A tryptophan on a loop, with a glutamate beside it, marks the binding site on a DUF4258 domain-containing protein from Fibrobacter. Nearby strands present nonpolar side chains, and acidic residues surround them. The binder is an 84-residue minibinder that meets this surface mainly through its second and third helices. All structures and outcomes here are computed rather than measured, so real binding may differ.

Target sequence: MNIKISEHAAKKMAERNIPEDVVRRAFDAEDWESYDVSEVDETAIIVTKTINEKKWRFVFNWETETLITCYPRR

Starting binder: DEDEPNFRPAEEDRGNPALMGAIRLFNRTWRAIRRGRISREEASANMRTIARTIRDNRDSPTAEGLMEMLYRLILLYRRRFLLQ

In silico complex, binder last:
Amino acid sequence: MNIKISEHAAKKMAERNIPEDVVRRAFDAEDWESYDVSEVDETAIIVTKTINEKKWRFVFNWETETLITCYPRR
Amino acid sequence: DEDEPNFRPAEEDRGNPALMGAIRLFNRTWRAIRRGRISREEASANMRTIARTIRDNRDSPTAEGLMEMLYRLILLYRRRFLLQ
């Protein structure tokens, strides 16, 4: 999937030193380890995937295919 | 694969009208997308309703299964409306 990276997500990626490659690898396949709904946004889905031995969390709008934010999970 | 997901509610949830309604809405929406009988806007509205129902009934074991069904519906939605 060629997910769009929102301005907010790009800002958070820069602040958190998350390379765009991590996002592209996460969205290469439809193989999420978990998924959940957002408490506040009915069009958002929260997914997790392990990339480079780190667990990552991604929040994206499924209606527009846009990444809202992402961060590593502890 | 053409098979629709096989989903059954938990026994304790069969009297929950919101959860049973969301299951029926999932089934109708899935079939309508597969058959080309639904607009992107109506499909999205139905999927938002399902997401809200999961959020509002998070304590129910049926909500977990319905979350998996919503995810599969998101993939179908992408394939029908967003991919070339």

Each step makes one or more changes to the parent, the best design so far, and is judged against it.

What verdict would you give p.Met69Leu for binding the target? Met69, in the binder's third helix, has no lasting contact with the target. The verdict is neutral: predicted binding is flat, and the parent stays. Leucine makes no steady contact either, so exchanging nonpolar side chains here probably leaves the interface undisturbed.

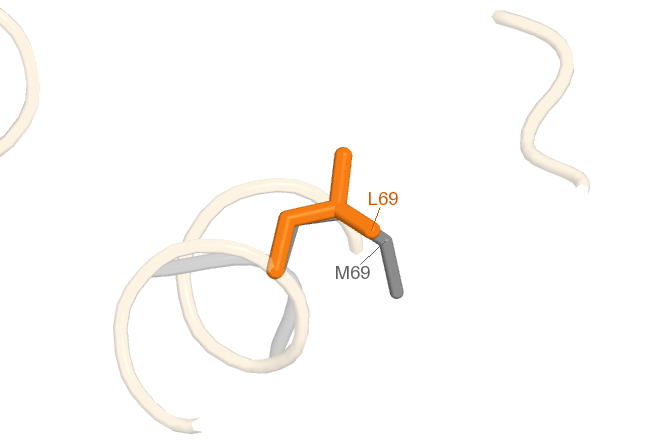
The p.Met69Leu change, with the old side chain gray and the new one orange; target residues, blue in these close-ups, are too distant to appear. Dashes in these pictures mark polar contacts in a single prediction; the description keeps to bonds found in a majority of the models.

Could p.Ser44Ala give the binder a tighter hold on the target? Ser44, in the second helix, rests against target Glu63 and hydrogen-bonds to it. No, the predicted hold is looser, and the change is dropped. Alanine touches target Trp62 and Glu63 but has no hydroxyl to offer the glutamate, which is the likely cost. Farther away, binder Tyr71 loses its hydrogen bond to target Trp32 and its contact with Ile45.

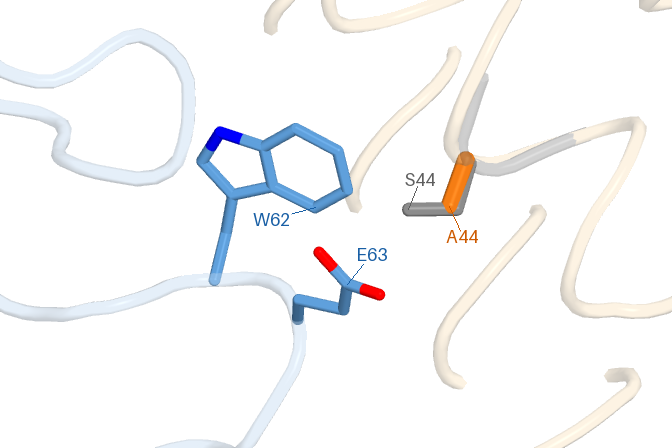
The p.Ser44Ala change beside target Trp62 and Glu63.

In the computational model, does p.Met67Arg + p.Ile74Leu + p.Leu75Tyr tighten or loosen the complex? All sit in the third helix, where Met67 covers target Tyr35, Asp36, Val37 and Ile45, Ile74 meets Trp62, and Leu75 meets Glu30. It loosens the modelled complex greatly, so the parent stays. Arg67 keeps only target Asp36, now through a salt bridge, while Leu74 adds Ile45 and Phe60, and Tyr75 stays against Glu30. A long, charged side chain may suit the largely nonpolar patch at position 67 poorly, but no change can be blamed alone.

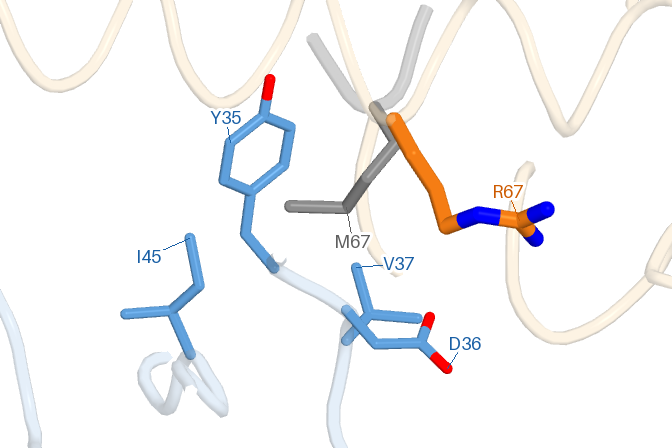
The p.Met67Arg change with target Tyr35, Asp36, Val37 and Ile45.

Does the p.Tyr71Thr variant enhance binding to the target? Tyr71, in the third helix, lies against target Trp32, Tyr35 and Ile45 and hydrogen-bonds to Trp32. No, predicted binding is essentially unaltered, and tyrosine is retained. The short threonine reaches only target Tyr35. The ring and its hydrogen bond apparently contribute less than their contacts suggest.

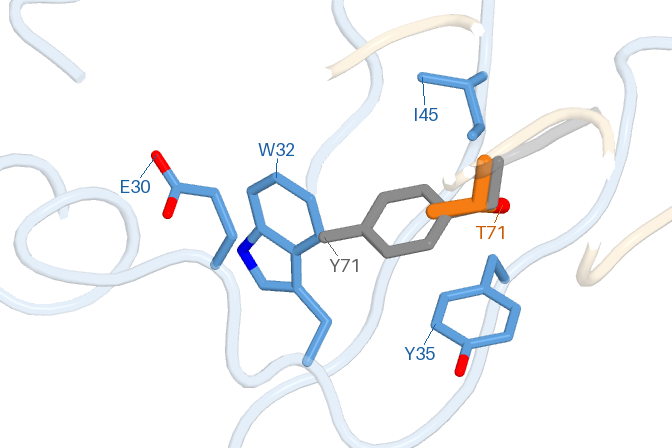
The p.Tyr71Thr change near target Glu30, Trp32, Tyr35 and Ile45.

What verdict would you give p.Arg55His? Arg55, in the second helix, leans on target Glu39. Neutral; predicted binding is flat, and the parent stands. Histidine keeps that contact, although salt bridges disappear between binder Arg58 and target Glu39, and between binder Arg78 and target Glu30. Those pairings seem dispensable, as exposed salt bridges often are because water competes for the charges.

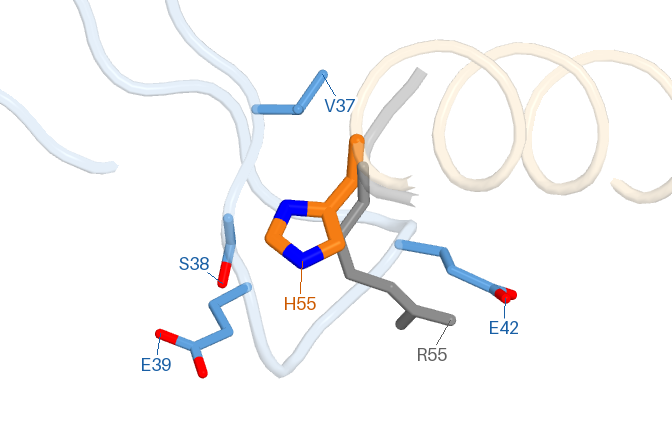
The p.Arg55His change near target Val37, Ser38, Glu39 and Glu42.

Could p.Ser44Glu + p.Glu68Asp + p.Arg78Leu give a tighter hold? Ser44 hydrogen-bonds to target Glu63. In the third helix, Glu68 touches target Tyr35, and Arg78 touches Met1 and forms salt bridges with Glu30 and Glu65. No, the predicted hold is far looser, and the set is discarded. The binder cannot be placed reliably, so its new contacts are unknown. Putting an acid opposite target Glu63 while removing a positive partner for Glu65 plausibly works against this acidic surface.

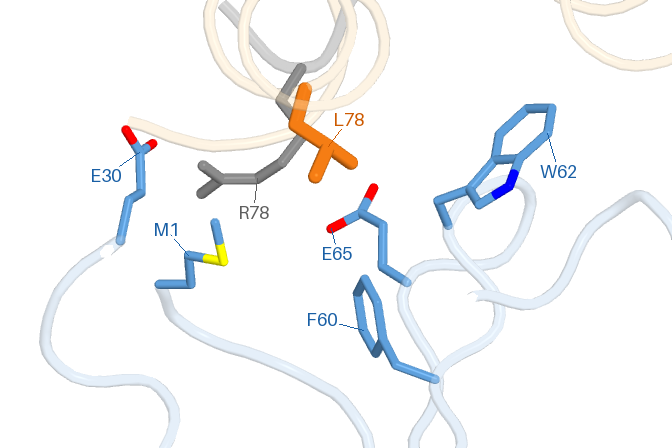
The p.Arg78Leu change with target Met1, Glu30, Phe60, Trp62 and Glu65.

Does p.Ile54Met + p.Arg78Phe tighten or loosen the modelled complex? Ile54, in the second helix, rests on target Val37, while Arg78 pairs with Glu30 and Glu65. It loosens the predicted complex sharply, and neither change is kept. Met54 has no stable contact, and Phe78 settles against target Trp32 and Phe60, abandoning the acids. Binder Ser44 also loses its hydrogen bond to target Glu63. New aromatic contacts seem unable to repay these losses, though the shares of the two changes are unknown.

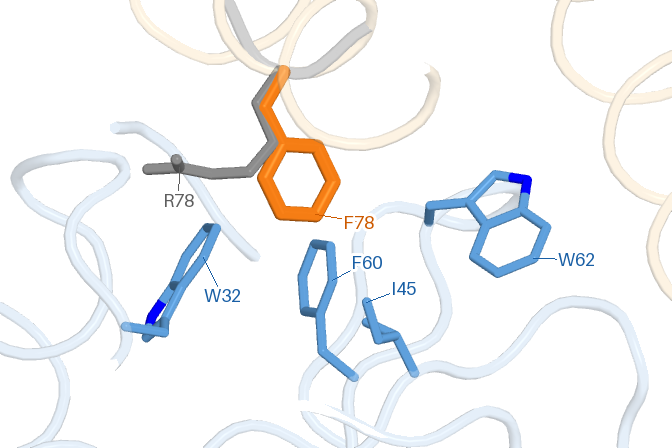
The p.Arg78Phe change with target Trp32, Ile45, Phe60 and Trp62, with the old binder laid onto the new pose.

Does the p.Glu68Tyr + p.Ile74Leu + p.Tyr77Phe variant enhance binding? In the third helix, Glu68 touches target Tyr35, while Ile74 and Tyr77 both lie against Trp62. No, it reduces predicted binding, and the parent stays. Tyr68 only grazes target Tyr35, Leu74 touches Ile45 and Trp62, and Phe77 keeps Trp62. Binder Tyr71 again loses its hydrogen bond and its contact with target Ile45, but threonine there did without both, so the contacts offer no clear explanation.

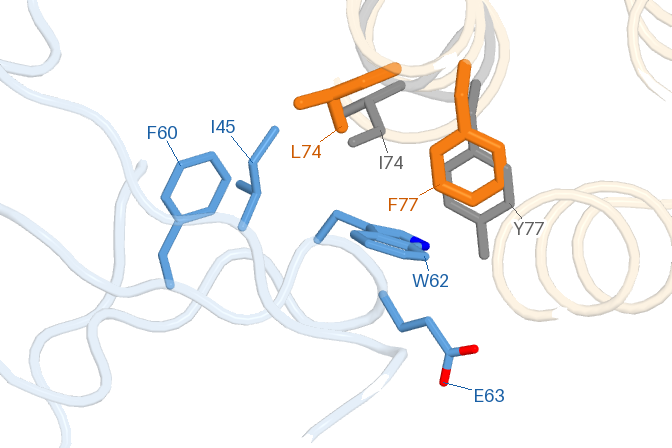
The p.Ile74Leu and p.Tyr77Phe changes with target Ile45, Phe60, Trp62 and Glu63.

What verdict would you give p.Arg48Lys? Arg48, in the second helix, runs along target Glu42, Thr43 and Trp62 and forms a salt bridge with Glu63. Neutral; computed binding is flat, and arginine remains. Lysine reproduces all these contacts, suggesting that either flexible chain with a positive tip can do the job.

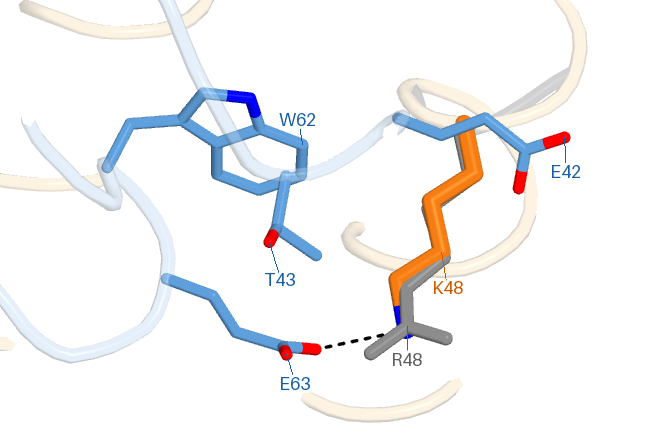
The p.Arg48Lys change among target Glu42, Thr43, Trp62 and Glu63.

Could p.Ala51Leu + p.Arg58Val + p.Leu82Thr give a tighter hold? Ala51, in the second helix, just brushes target Val37 and Glu42. Arg58, in the following loop, forms salt bridges with target Asp36 and Glu39 and hydrogen-bonds to the Val37 backbone. Leu82, in the binder's tail, touches target Glu65. No, the predicted hold is much looser, and the set is dropped. No trustworthy arrangement of the complex emerges. Valine cannot supply arginine's polar bonds, and leucine may crowd position 51, but these explanations cannot be separated.

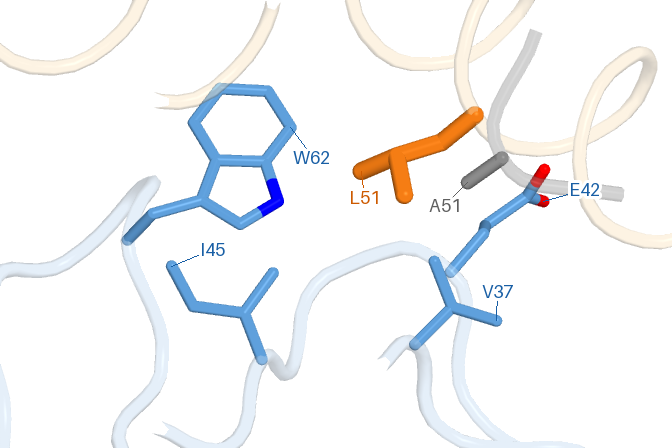
The p.Ala51Leu change near target Val37, Glu42, Ile45 and Trp62.

In the model, does p.Arg48Tyr tighten or loosen the complex? Arg48 lies along target Glu42, Thr43 and Trp62 and pairs with Glu63. It loosens the modelled complex greatly, so arginine stays. Tyrosine touches the same neighbours, but its link to target Glu63 is only a neutral hydrogen bond. Binder Arg40 and Tyr71 also lose their hydrogen bonds. Since lysine is tolerated here, positive charge probably matters, and a rigid ring may also fit less well.

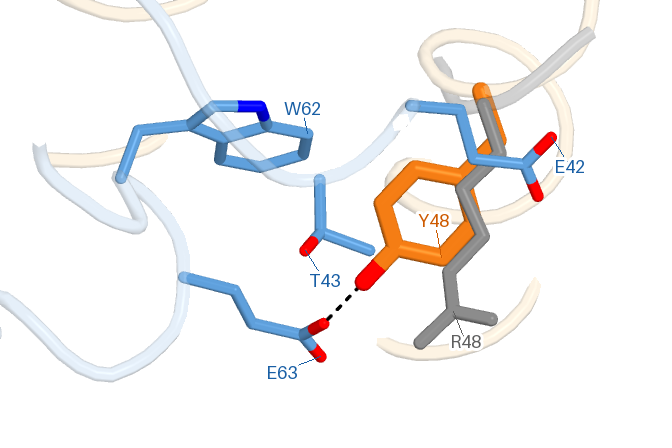
The p.Arg48Tyr change among target Glu42, Thr43, Trp62 and Glu63.

Does the p.Arg40His + p.Met67Arg + p.Tyr71Met variant enhance binding? Arg40, in the second helix, hydrogen-bonds to the backbone of target Glu63. Met67 covers target Tyr35 through Val37 and Ile45, and Tyr71 meets Trp32, Tyr35 and Ile45. No, it reduces predicted binding, and the parent stands. His40 scarcely reaches target Glu63, Arg67 touches only Asp36, and Met71 keeps the tyrosine's neighbours without its hydrogen bond. Arginine at 67 recurs in a weaker design, making it a suspect, although it is never tested alone.

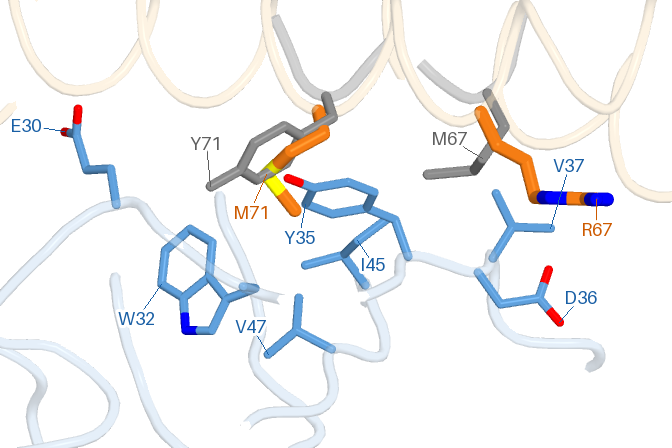
The p.Tyr71Met and p.Met67Arg changes near target Trp32, Tyr35, Asp36, Val37 and Ile45.

What verdict would you give p.Arg48Tyr + p.Leu82Arg? Arg48 supplies a salt bridge to target Glu63, and Leu82 rests on Glu65. Strongly unfavourable; predicted binding falls a long way, and both are discarded. The binder's placement is too uncertain to read contacts from. Tyrosine at 48 could account for the decline by itself, and an extra positive charge in the tail does not rescue it.

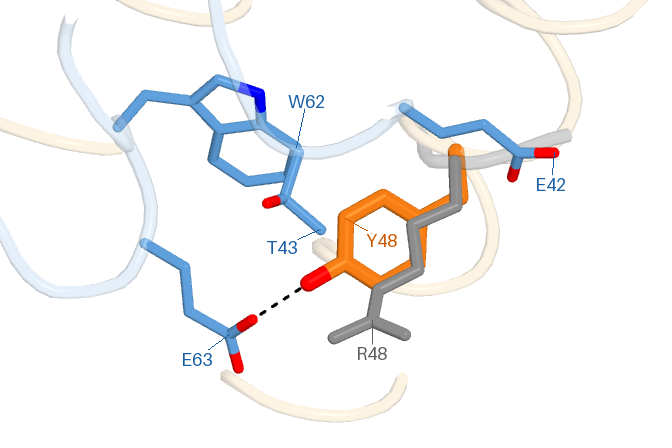
The p.Arg48Tyr change from this pair, with target Glu42, Thr43, Trp62 and Glu63.

Could p.Glu68Pro + p.Tyr71Phe give a tighter hold? Both old residues touch target Tyr35, and Tyr71 also meets Ile45 and hydrogen-bonds to Trp32. No, the predicted hold stays similar, and the parent is kept. Pro68 only skims target Tyr35, while Phe71 lies against Trp32 and Tyr35. The hydroxyl at 71 again looks optional. Proline often disrupts helices, but it may be tolerated here because it sits toward the start of one.

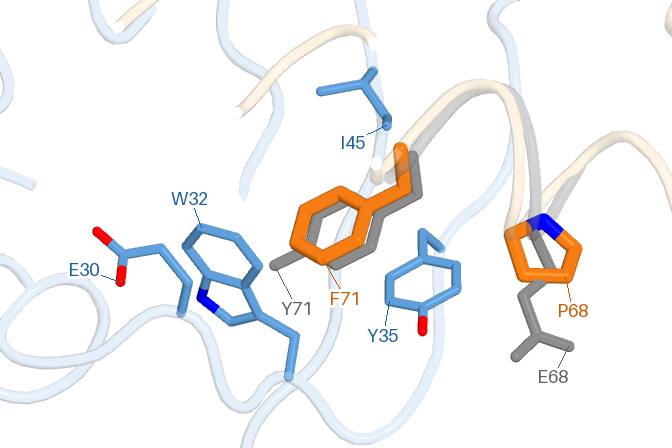
The p.Tyr71Phe and p.Glu68Pro changes near target Glu30, Trp32, Tyr35 and Ile45.

Does p.Arg14Leu + p.Glu64Arg tighten or loosen the modelled complex? Neither Arg14, in an early loop, nor Glu64, in the third helix, steadily touches the target. It tightens the predicted complex, and this variant becomes the parent. The new residues make no lasting contacts either, and binder Arg78 loses its salt bridge to target Glu30, so contacts do not explain the gain. An effect on the binder's fold or on longer-range electrostatics is possible.

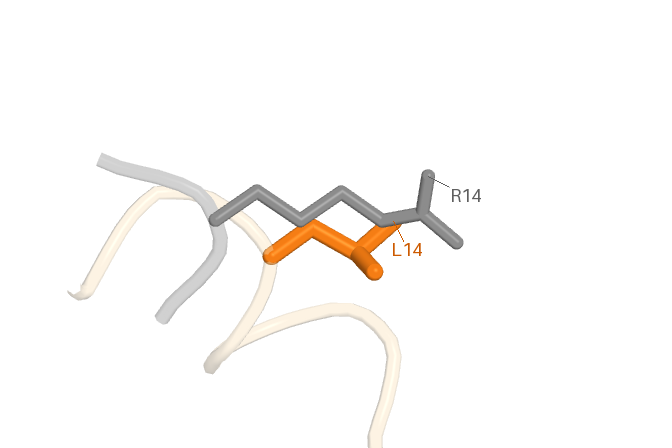
The p.Arg14Leu change, with no target residue close enough to draw.

Does the p.Arg40Glu variant enhance binding? Arg40 donates a hydrogen bond to the backbone of target Glu63. No, predicted binding is about the same, and the parent stays. Glu40 makes no persistent contact, and binder Ser44 loses a contact with target Trp62. Tolerance of a full charge reversal suggests that this position is peripheral.

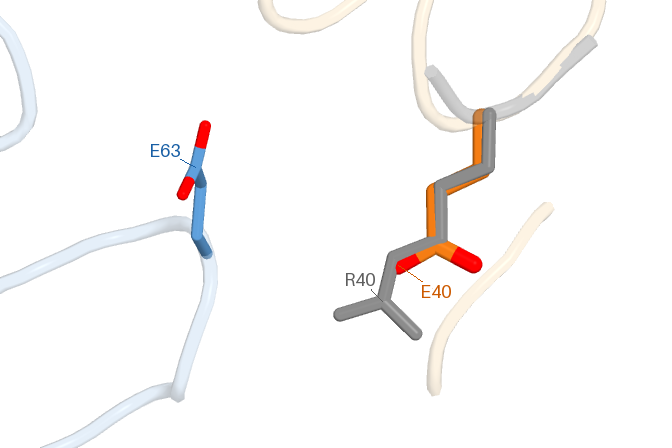
The p.Arg40Glu change near target Glu63.

What verdict would you give p.Met67Ala? Met67 spreads across target Tyr35, Asp36, Val37 and Ile45. Favourable; predicted binding goes up, and the change is carried forward. Alanine touches only target Tyr35, but the second helix gains ground: binder Ser44 now hydrogen-bonds to target Trp62, Ala51 rests on Val37, and Arg55 pairs with Glu42. Removing bulk may let the helices seat better, which also fits the weaker designs carrying arginine here.

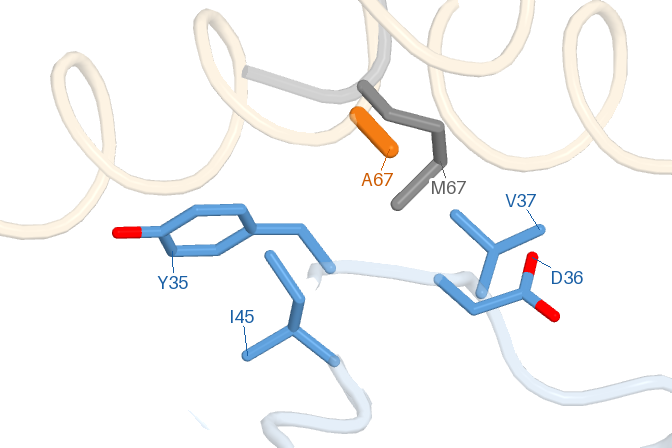
The p.Met67Ala change with target Tyr35, Asp36, Val37 and Ile45.

Could p.Asn27Tyr + p.Leu82Lys + p.Leu83Asn give a tighter hold? Asn27, in the first helix, and Leu83, in the tail, have no steady target contact, while Leu82 touches target Glu65. Yes, the predicted hold is tighter, and all three are kept. None of the new residues stays in contact with the target, but binder Leu70 now meets target Trp62. The benefit may be indirect, perhaps through a more polar tail or altered helix packing, and no single change can claim it.

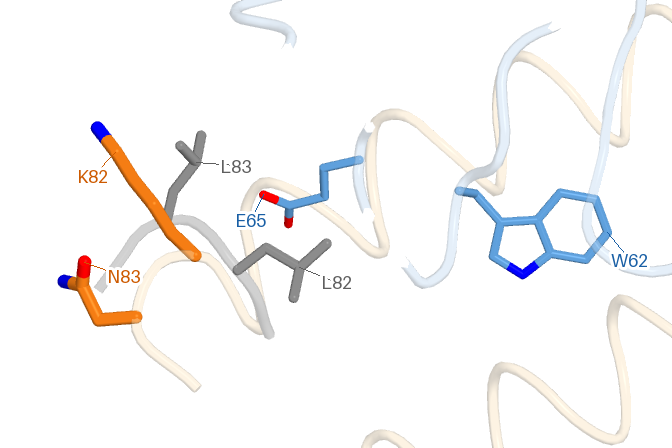
The p.Leu82Lys and p.Leu83Asn changes near target Trp62 and Glu65.

This variant is the best overall, carrying p.Arg14Leu + p.Asn27Tyr + p.Glu64Arg + p.Met67Ala + p.Leu82Lys + p.Leu83Asn. It is predicted to bind far better than the starting design, with a confidently modelled interface.

Final binder: DEDEPNFRPAEEDLGNPALMGAIRLFYRTWRAIRRGRISREEASANMRTIARTIRDNRDSPTARGLAEMLYRLILLYRRRFKNQ

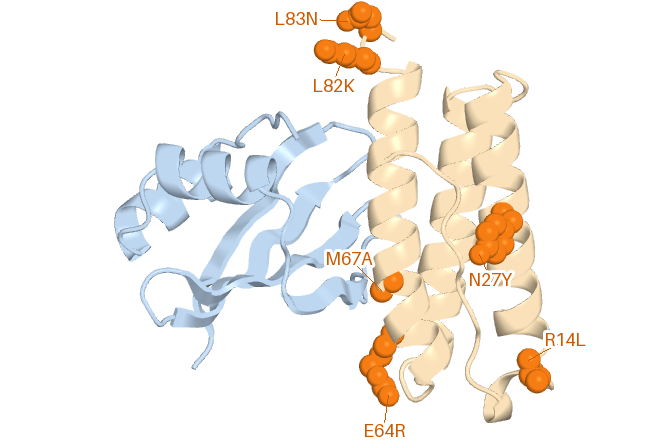
The whole final complex, with the target pale blue, the binder pale orange and side chains that differ from the start as orange spheres.

For this target, the predictions favour a nonpolar centre bordered by partners for its acids. Binder Met47, Leu70, Ile74 and Tyr77 surround target Trp62, and Ile54 covers Val37. The clearest preferences face target Glu63: a small hydrogen-bond donor such as serine at binder position 44, and arginine or lysine at 48. Position 67 does best small. Binder Arg58, facing target Asp36 and Glu39, and Arg78, facing Glu65, look worth keeping, though they are only replaced alongside other changes. Positions 40, 55, 69 and 71 tolerate substitution, and changes away from the interface can help.

The predictions argue against tyrosine at 48 and alanine at 44 and, less directly, against an acid at 44, arginine at 67 and nonpolar replacements at 58 or 78.